Student: The target is a bromo domain-containing protein: MPTLEALYRQDPESLPFRQPVDPMLLGIPDYFDIVKKPMDLSTIKRKLDTGQYQEPWQYVEDIWVMFNNAWIYNRKTSRVYKYCSKLAEVFELEIDPVMVSLGYCCGRKVRLKGREGGEMEGC

The starting binder is: SLSLEEQARLFMEAAPEVLEEAGRLARERLGRPVRSIDEVVDYIRRMSRDPRVPDHLRRPLRWDLRIAWAKGDHRRAAEAIVDFMERAERERQ

Backbone model:
């Protein structure tokens, strides 16, 4: 998956995200009180490799879960928070053309004509 | 390209269920209802200009609205809107 590889290539920004957060090892015992659905690049890679995503949006959803966890848990001045923001920039640049080609666009799907009453053009 | 608040307006105009569900969720999670499309649109617009609200809070909302629209998932759209409002309000405080 090219978009996942693009995230892995970000060094040092991807390093905190390459494995599941281990709250005991990292000394952050409140982590699971705040983060309800842990997610990381290795888990996403395993799900891709084992066919656990039936549709592309499920993959995109897990990527955003990973980013949201980092933004919610970490302070805005922290390294992990800033690295997360960099990865999100990279991801959006890489995924937008893929999702547009699959019919996911701002507002309505261009190829599906949208709902009753008309079609929308976006993005 | 549509702004985030324009995307939210179009969704809520096309699917009134989104505003109704957002109102229910907002009462539960924010302690107040959301009563109109204009209120949501004005809120998103104001938070987009507030320097205390980090830009990356808008990215999850934008993406969730794209997915919800493509899937016709009214609940997902409502949850995304209320999630954004909750996070933005916390940052503004």
């Amino acid at each position: 998956m090219p978009t996942l590889e693009a995230l892995y290539r970000q060094d040092p920004e991807s390093l905190p995200f390459r494995q599941p957060v281990d709250p005991m090892l990292l000394g952050i015992p409140d982590y699971f009180d705040i983060v309800k659905k842990p997610m990381d690049l290795s888990t996403i890679k395993r799900k891709l490799d084992t066919g656990q995503y039936q549709e592309p949006w499920q993959y995109v959803e897990d990527i955003w879960v990973m980013f949201n966890n980092a933004w919610i848990y970490n302070r805005k001045t922290s390294r992990v928070y800033k690295y997360c923001s960099k990865l999100a920039e990279v991801f959006e640049l890489e995924i937008d053309p893929v999702m547009v080609s699959l019919g996911y666009c701002c507002g309505r799907k261009v190829r599906l004509k949208g709902r009753e009453g008309g079609e929308m053009e976006g993005c | 390209s549509l702004s985030l608040e324009e995307q939210a307006r179009l969704f809520m105009e096309a699917a009134p269920e989104v505003l109704e569900e957002a109102g229910r969720l907002a009462r539960e999670r924010l302690g107040r209802p959301v009563r109109s499309i204009d209120e949501v649109v004005d809120y998103i617009r104001r938070m987009s200009r507030d320097p205390r609200v980090p830009d990356h809070l808008r990215r999850p909302l934008r993406w969730d609205l794209r997915i919800a629209w493509a899937k016709g998932d009214h609940r997902r759209a409502a949850e995304a809107i209320v999630d954004f409002m909750e996070r933005a309000e916390r940052e503004r405080q």

Tutor: All structures and outcomes here come from comparing computed predictions, not from measurements.

Student: In binder helix 4, Pro60 rests against the target's Trp64, Asn68 and Trp71. Is P60L predicted to let the binder engage the target more strongly?

Tutor: Yes, more strongly, and this variant becomes the baseline. Leu60 touches the same residues, so its larger hydrophobic side chain probably fills the space beside the tryptophans better. Leucine also suits a helix better than proline.

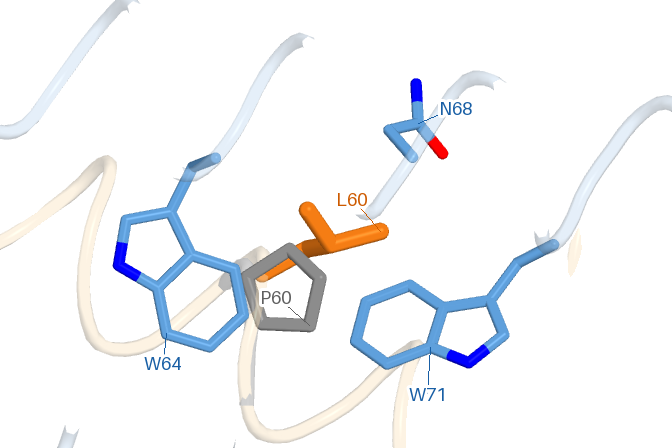
P60L, with the old side chain in gray, the new one in orange, and target residues Trp64, Asn68 and Trp71 in blue. Each close-up shows one of several predicted models, with close polar atoms joined by dashes; only those that persist from model to model count as bonds in the text.

Student: In this baseline, binder Trp69 has no stable target contact, while Glu91, in binder helix 5, forms a salt bridge with target Lys76. Is W69A with E91P a predicted upgrade?

Tutor: No, more of a sidegrade, so the baseline stays. The binder repositions, its Ala69 meets target Gly107, and the salt bridge disappears. The changes could be harmless here or could offset each other.

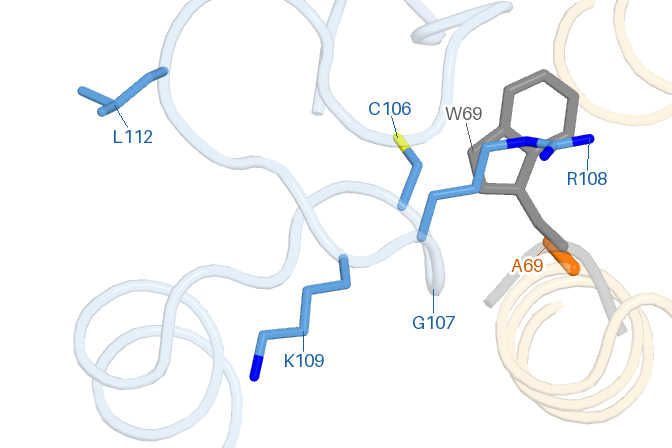
W69A near target Cys106, Gly107, Arg108, Lys109 and Leu112.

Student: Ala14, in binder helix 1, has no regular partner, and binder Leu60 lies against target Trp64, Asn68 and Trp71. Do A14L and L60F weaken predicted binding?

Tutor: Yes, they weaken it, and neither is kept. The binder cannot be placed reliably, leaving no new contacts to interpret. Phenylalanine may be too bulky, but either change could be responsible.

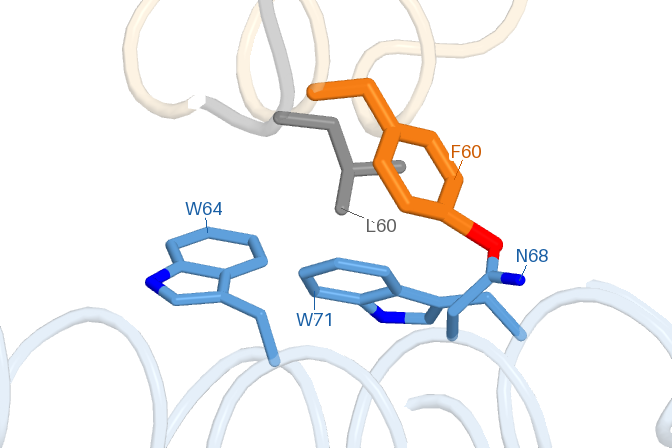
L60F beside target Trp64, Asn68 and Trp71.

Student: Binder Ser1 hydrogen-bonds to the backbone of target Gly122. Arg59, in binder helix 4, touches target Trp64 and forms a salt bridge with target Glu92. Will S1T with R59E strengthen modelled engagement?

Tutor: No, it is far weaker, with no dependable placement, and the baseline stands. A negative charge facing target Glu92 would plausibly be repelled, though S1T may contribute too.

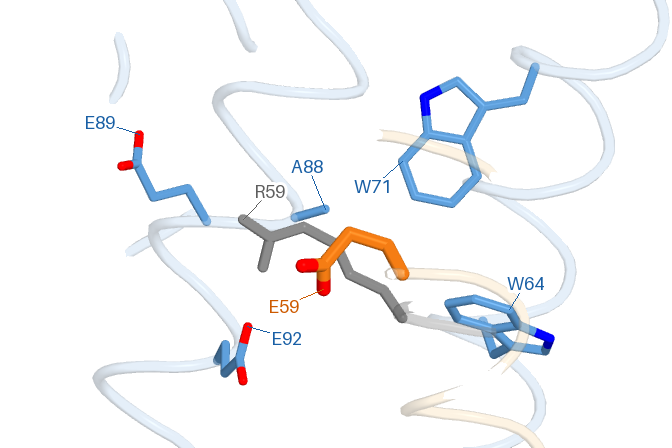
R59E near target Trp64, Trp71, Ala88, Glu89 and Glu92.

Student: Arg76, in binder helix 5, pairs with target Glu61, and binder Leu60 still sits by the target's tryptophans. Is L60F with R76A an expected upgrade?

Tutor: No, a downgrade, so both are dropped. Binder Phe60 keeps leucine's neighbors, but the salt bridge goes, the binder shifts, and its Arg87 loses a hydrogen bond to target Asn68. Crowding, lost charge pairing or both could explain it.

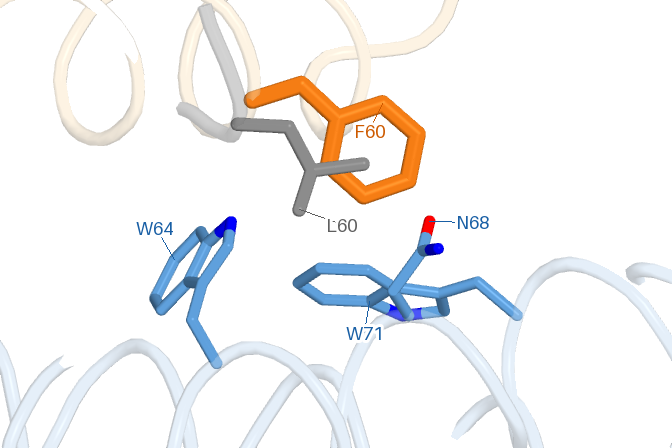
L60F with target Trp64, Asn68 and Trp71.

Student: Does R59N alone, replacing the arginine that meets target Trp64 and Glu92, make a weaker binder in the predictions?

Tutor: Yes, weaker, so the binder keeps Arg59. Asparagine still touches target Trp64, but the salt bridge is lost and the binder moves. This suggests that arginine's reach and positive charge matter here.

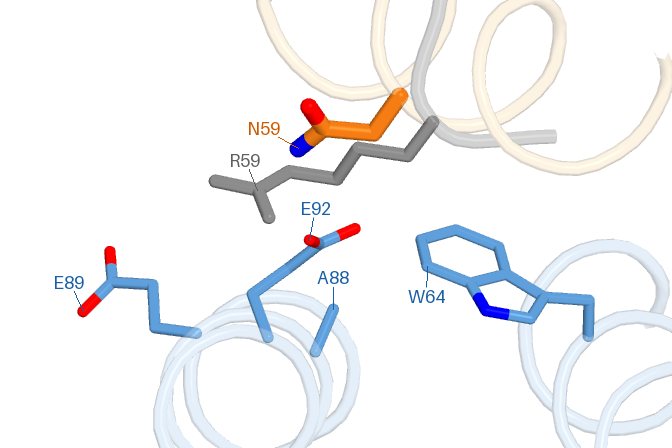
R59N near target Trp64, Ala88, Glu89 and Glu92.

Student: Trp63, in binder helix 4, nestles among target Trp57, Val60, Trp64, Glu92, Ile95 and Met99, hydrogen-bonding to that glutamate. Binder Arg76 pairs with target Glu61. Will W63L with R76N give stronger predicted engagement?

Tutor: No, much weaker, and the baseline holds. No trustworthy bound arrangement emerges. Leucine probably underfills this largely hydrophobic patch and cannot make the hydrogen bond, but its effect cannot be separated from losing the arginine.

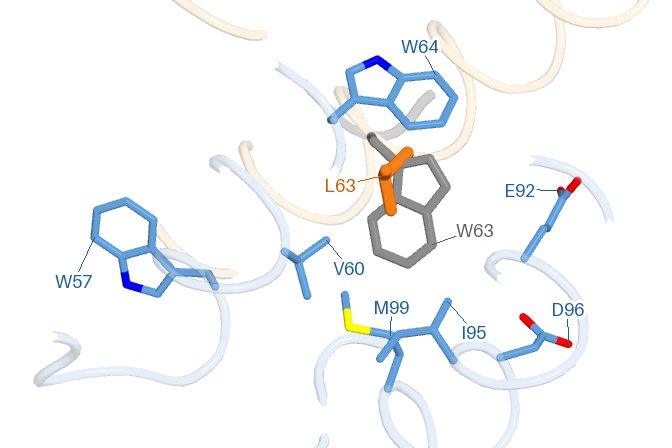
W63L among target Trp57, Val60, Trp64, Glu92, Ile95, Asp96 and Met99.

Student: Neither Ala15, in a binder loop, nor Arg75, in binder helix 5, consistently touches the target. Is A15N with R75E a computed upgrade?

Tutor: Yes, a large upgrade, and both join the baseline. Neither new residue has a lasting target contact, so direct contacts don't explain it. Elsewhere, binder Ala70 gains a backbone-to-backbone hydrogen bond with target Gly107. An indirect effect on shape or charge balance is possible, from either change.

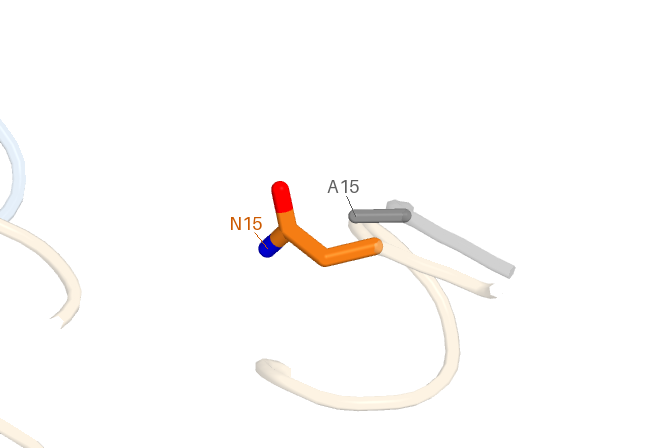
A15N, with no target residue close enough to be drawn.

Student: Leu2, in a binder loop, touches target Cys123. Ala70, in binder helix 4, makes that backbone bond and lies against target Trp57 and Gly107. Do L2F and A70V weaken modelled binding?

Tutor: Yes, greatly, so neither stays. Binder Phe2 loses steady contact, while binder Val70 touches target Trp57 and Tyr104 without the backbone bond. The binder shifts, drawing its Trp63 and Arg66 off target Trp57. Branched valine may prevent a close approach, although L2F could share the blame.

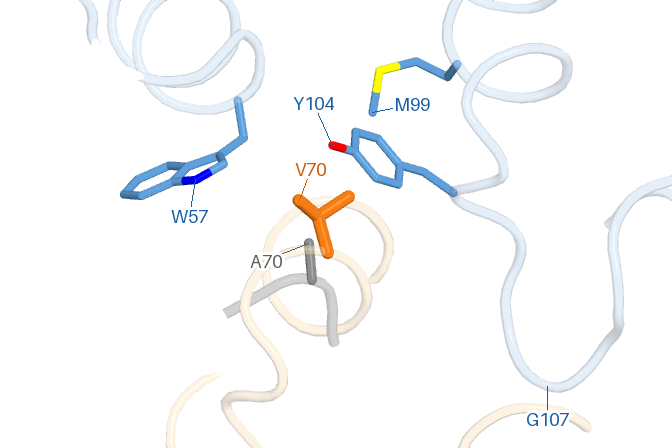
A70V near target Trp57, Met99, Tyr104 and Gly107.

Student: In helix 5, binder Arg87 hydrogen-bonds to target Asn68, and binder Glu91 pairs with target Lys76. Are R87V and E91W expected to strengthen engagement?

Tutor: No, they weaken it sharply and are discarded. The binder's position becomes uncertain. Neither hydrophobic replacement is likely to reproduce the original polar link, though their separate costs are unknown.

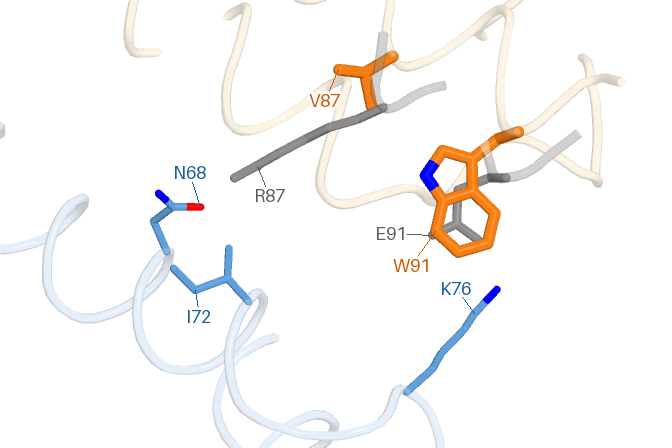
R87V and E91W near target Asn68, Ile72 and Lys76.

Student: Arg66, in binder helix 4, touches the target's Trp57 and Cys106, forms a salt bridge with its Asp96 and hydrogen-bonds to its Cys123 backbone. Is R66H a predicted upgrade?

Tutor: No, a large downgrade, leaving the baseline unchanged. Histidine touches only target Cys105. The binder shifts, losing the backbone bond to target Gly107 and a salt bridge between its own Lys71 and target Glu61. Histidine, short and mostly neutral, is probably a poor partner for the aspartate.

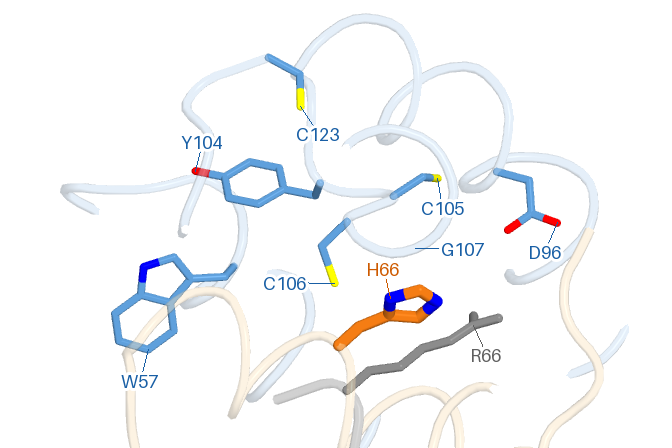
R66H near target Trp57, Asp96, Tyr104, Cys105, Cys106, Gly107 and Cys123.

Student: Does E91P by itself, removing the partner of target Lys76, weaken predicted binding?

Tutor: Yes, by a lot, so the binder keeps Glu91. Proline has no stable target contact, although binder Leu2 gains one with target Gly122. The lost salt bridge or a disturbed helix may be responsible. Yet E91P was tolerated alongside W69A on an earlier baseline, so its cost appears to depend on context.

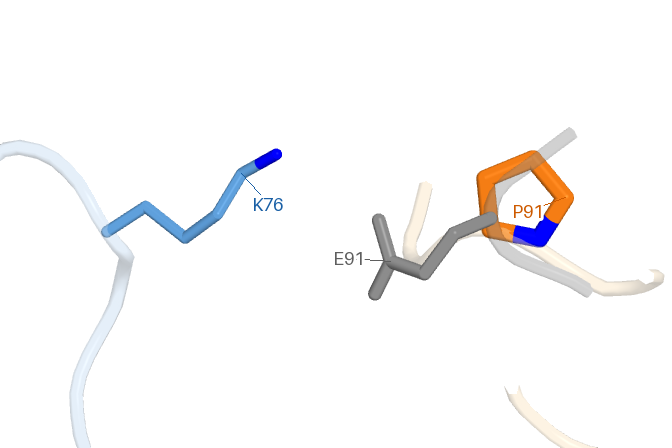
E91P beside target Lys76.

Student: Binder Arg66 meets target Trp57, Asp96, Cys106 and Cys123, and Lys71, also in binder helix 4, pairs with target Glu61. Will R66K with K71Q give stronger computed engagement?

Tutor: Yes, stronger, and this variant becomes the baseline. Binder Lys66 keeps the salt bridge to target Asp96 and still touches target Trp57 and Cys106, while binder Gln71 hydrogen-bonds to target Glu55. Binder Pro54 now reaches target Lys76, and binder Arg59 loses its packing against target Glu92 but retains their salt bridge. Lysine seems to preserve the charge and reach that histidine lacked, but neither change can take the credit alone.

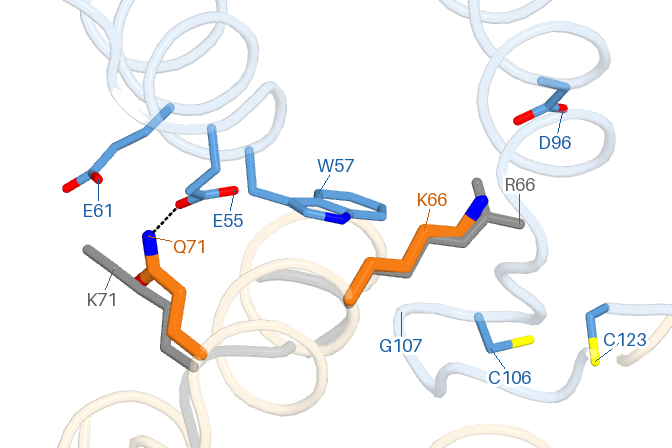
R66K and K71Q near target Glu55, Trp57, Glu61, Asp96, Cys106, Gly107 and Cys123.

Student: Leu10, in binder helix 1, has no persistent target contact. Binder Ala70 touches target Trp57 and bonds to the backbone of target Gly107. Is L10K with A70L a modelled upgrade?

Tutor: No, a steep downgrade, and both are rejected. Binder Lys10 reaches target Cys106, and binder Leu70 meets target Trp57, Met99 and Tyr104. However, the binder moves, the backbone bond disappears, and its Trp63 loses both contact with target Trp57 and the hydrogen bond to target Glu92. As with valine, extra bulk may displace the helix, though neither change at binder position 70 comes alone.

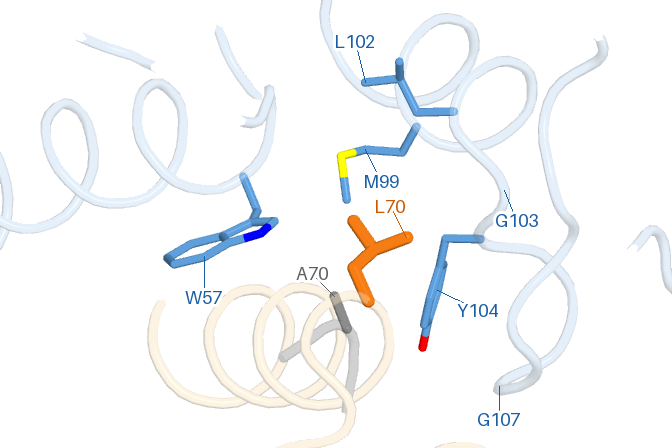
A70L near target Trp57, Met99, Leu102, Gly103, Tyr104 and Gly107.

Student: Ile67, in binder helix 4, sits against target Trp57, Val60 and Glu61. Does I67N weaken expected binding?

Tutor: Yes, severely, so isoleucine stays. Asparagine still touches target Trp57 and hydrogen-bonds to target Glu61, but loses target Val60, and binder Gln71 no longer bonds to target Glu55. The new polar bond apparently cannot repay the lost hydrophobic packing.

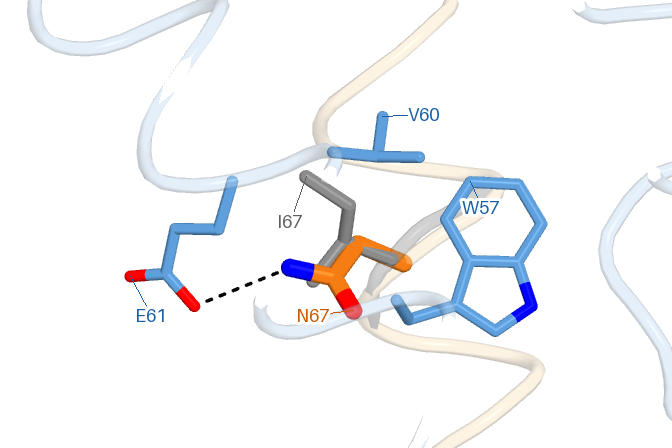
I67N beside target Trp57, Val60 and Glu61.

Student: Binder Leu60 still contacts target Trp64, Asn68 and Trp71. Will L60F on its own strengthen predicted engagement?

Tutor: No, it is far weaker, and leucine is retained. There is no reliable bound structure to show why. Every variant carrying this change fares worse than its baseline, which suggests that the rigid ring fits poorly here.

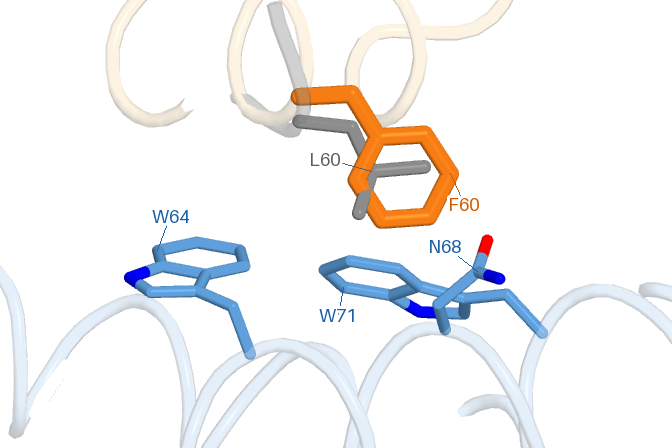
L60F next to target Trp64, Asn68 and Trp71.

Student: Which design comes out best overall?

Tutor: The one carrying A15N, P60L, R66K, K71Q and R75E. Its interface is modelled with confidence, and it is predicted to bind far better than the start: SLSLEEQARLFMEANPEVLEEAGRLARERLGRPVRSIDEVVDYIRRMSRDPRVPDHLRRLLRWDLKIAWAQGDHERAAEAIVDFMERAERERQ

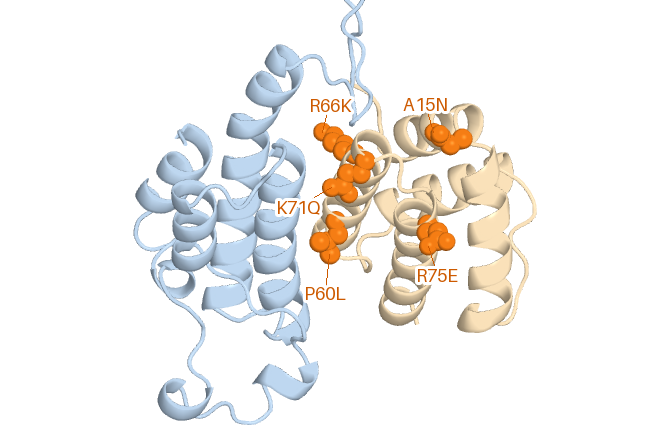
The whole final complex, with the target in pale blue, the binder in pale orange and the side chains that differ from the start as orange spheres.

Student: What does this target want from a binder?

Tutor: The predictions favor a closely fitted hydrophobic face on binder helix 4. That means leucine at 60 against target Trp64 and Trp71, and isoleucine at 67 against target Trp57 and Val60. Paired changes also point to tryptophan at binder position 63 and a small alanine at 70, whose backbone can approach target Gly107.

Around that face, they favor long, positive side chains at binder positions 59 and 66, facing target Glu92 and Asp96. The best design also links binder Gln71, Arg76, Arg87 and Glu91 to target Glu55, Glu61, Asn68 and Lys76, respectively. Binder Asn15 and Glu75 are favored as a pair despite lacking steady target contacts.

On the binder, the predictions argue against phenylalanine at 60, a small polar residue at 67, losing the positive charge at 59 or 66, and probably extra bulk at 70. Proline at 91 is risky, even though one variant tolerates it.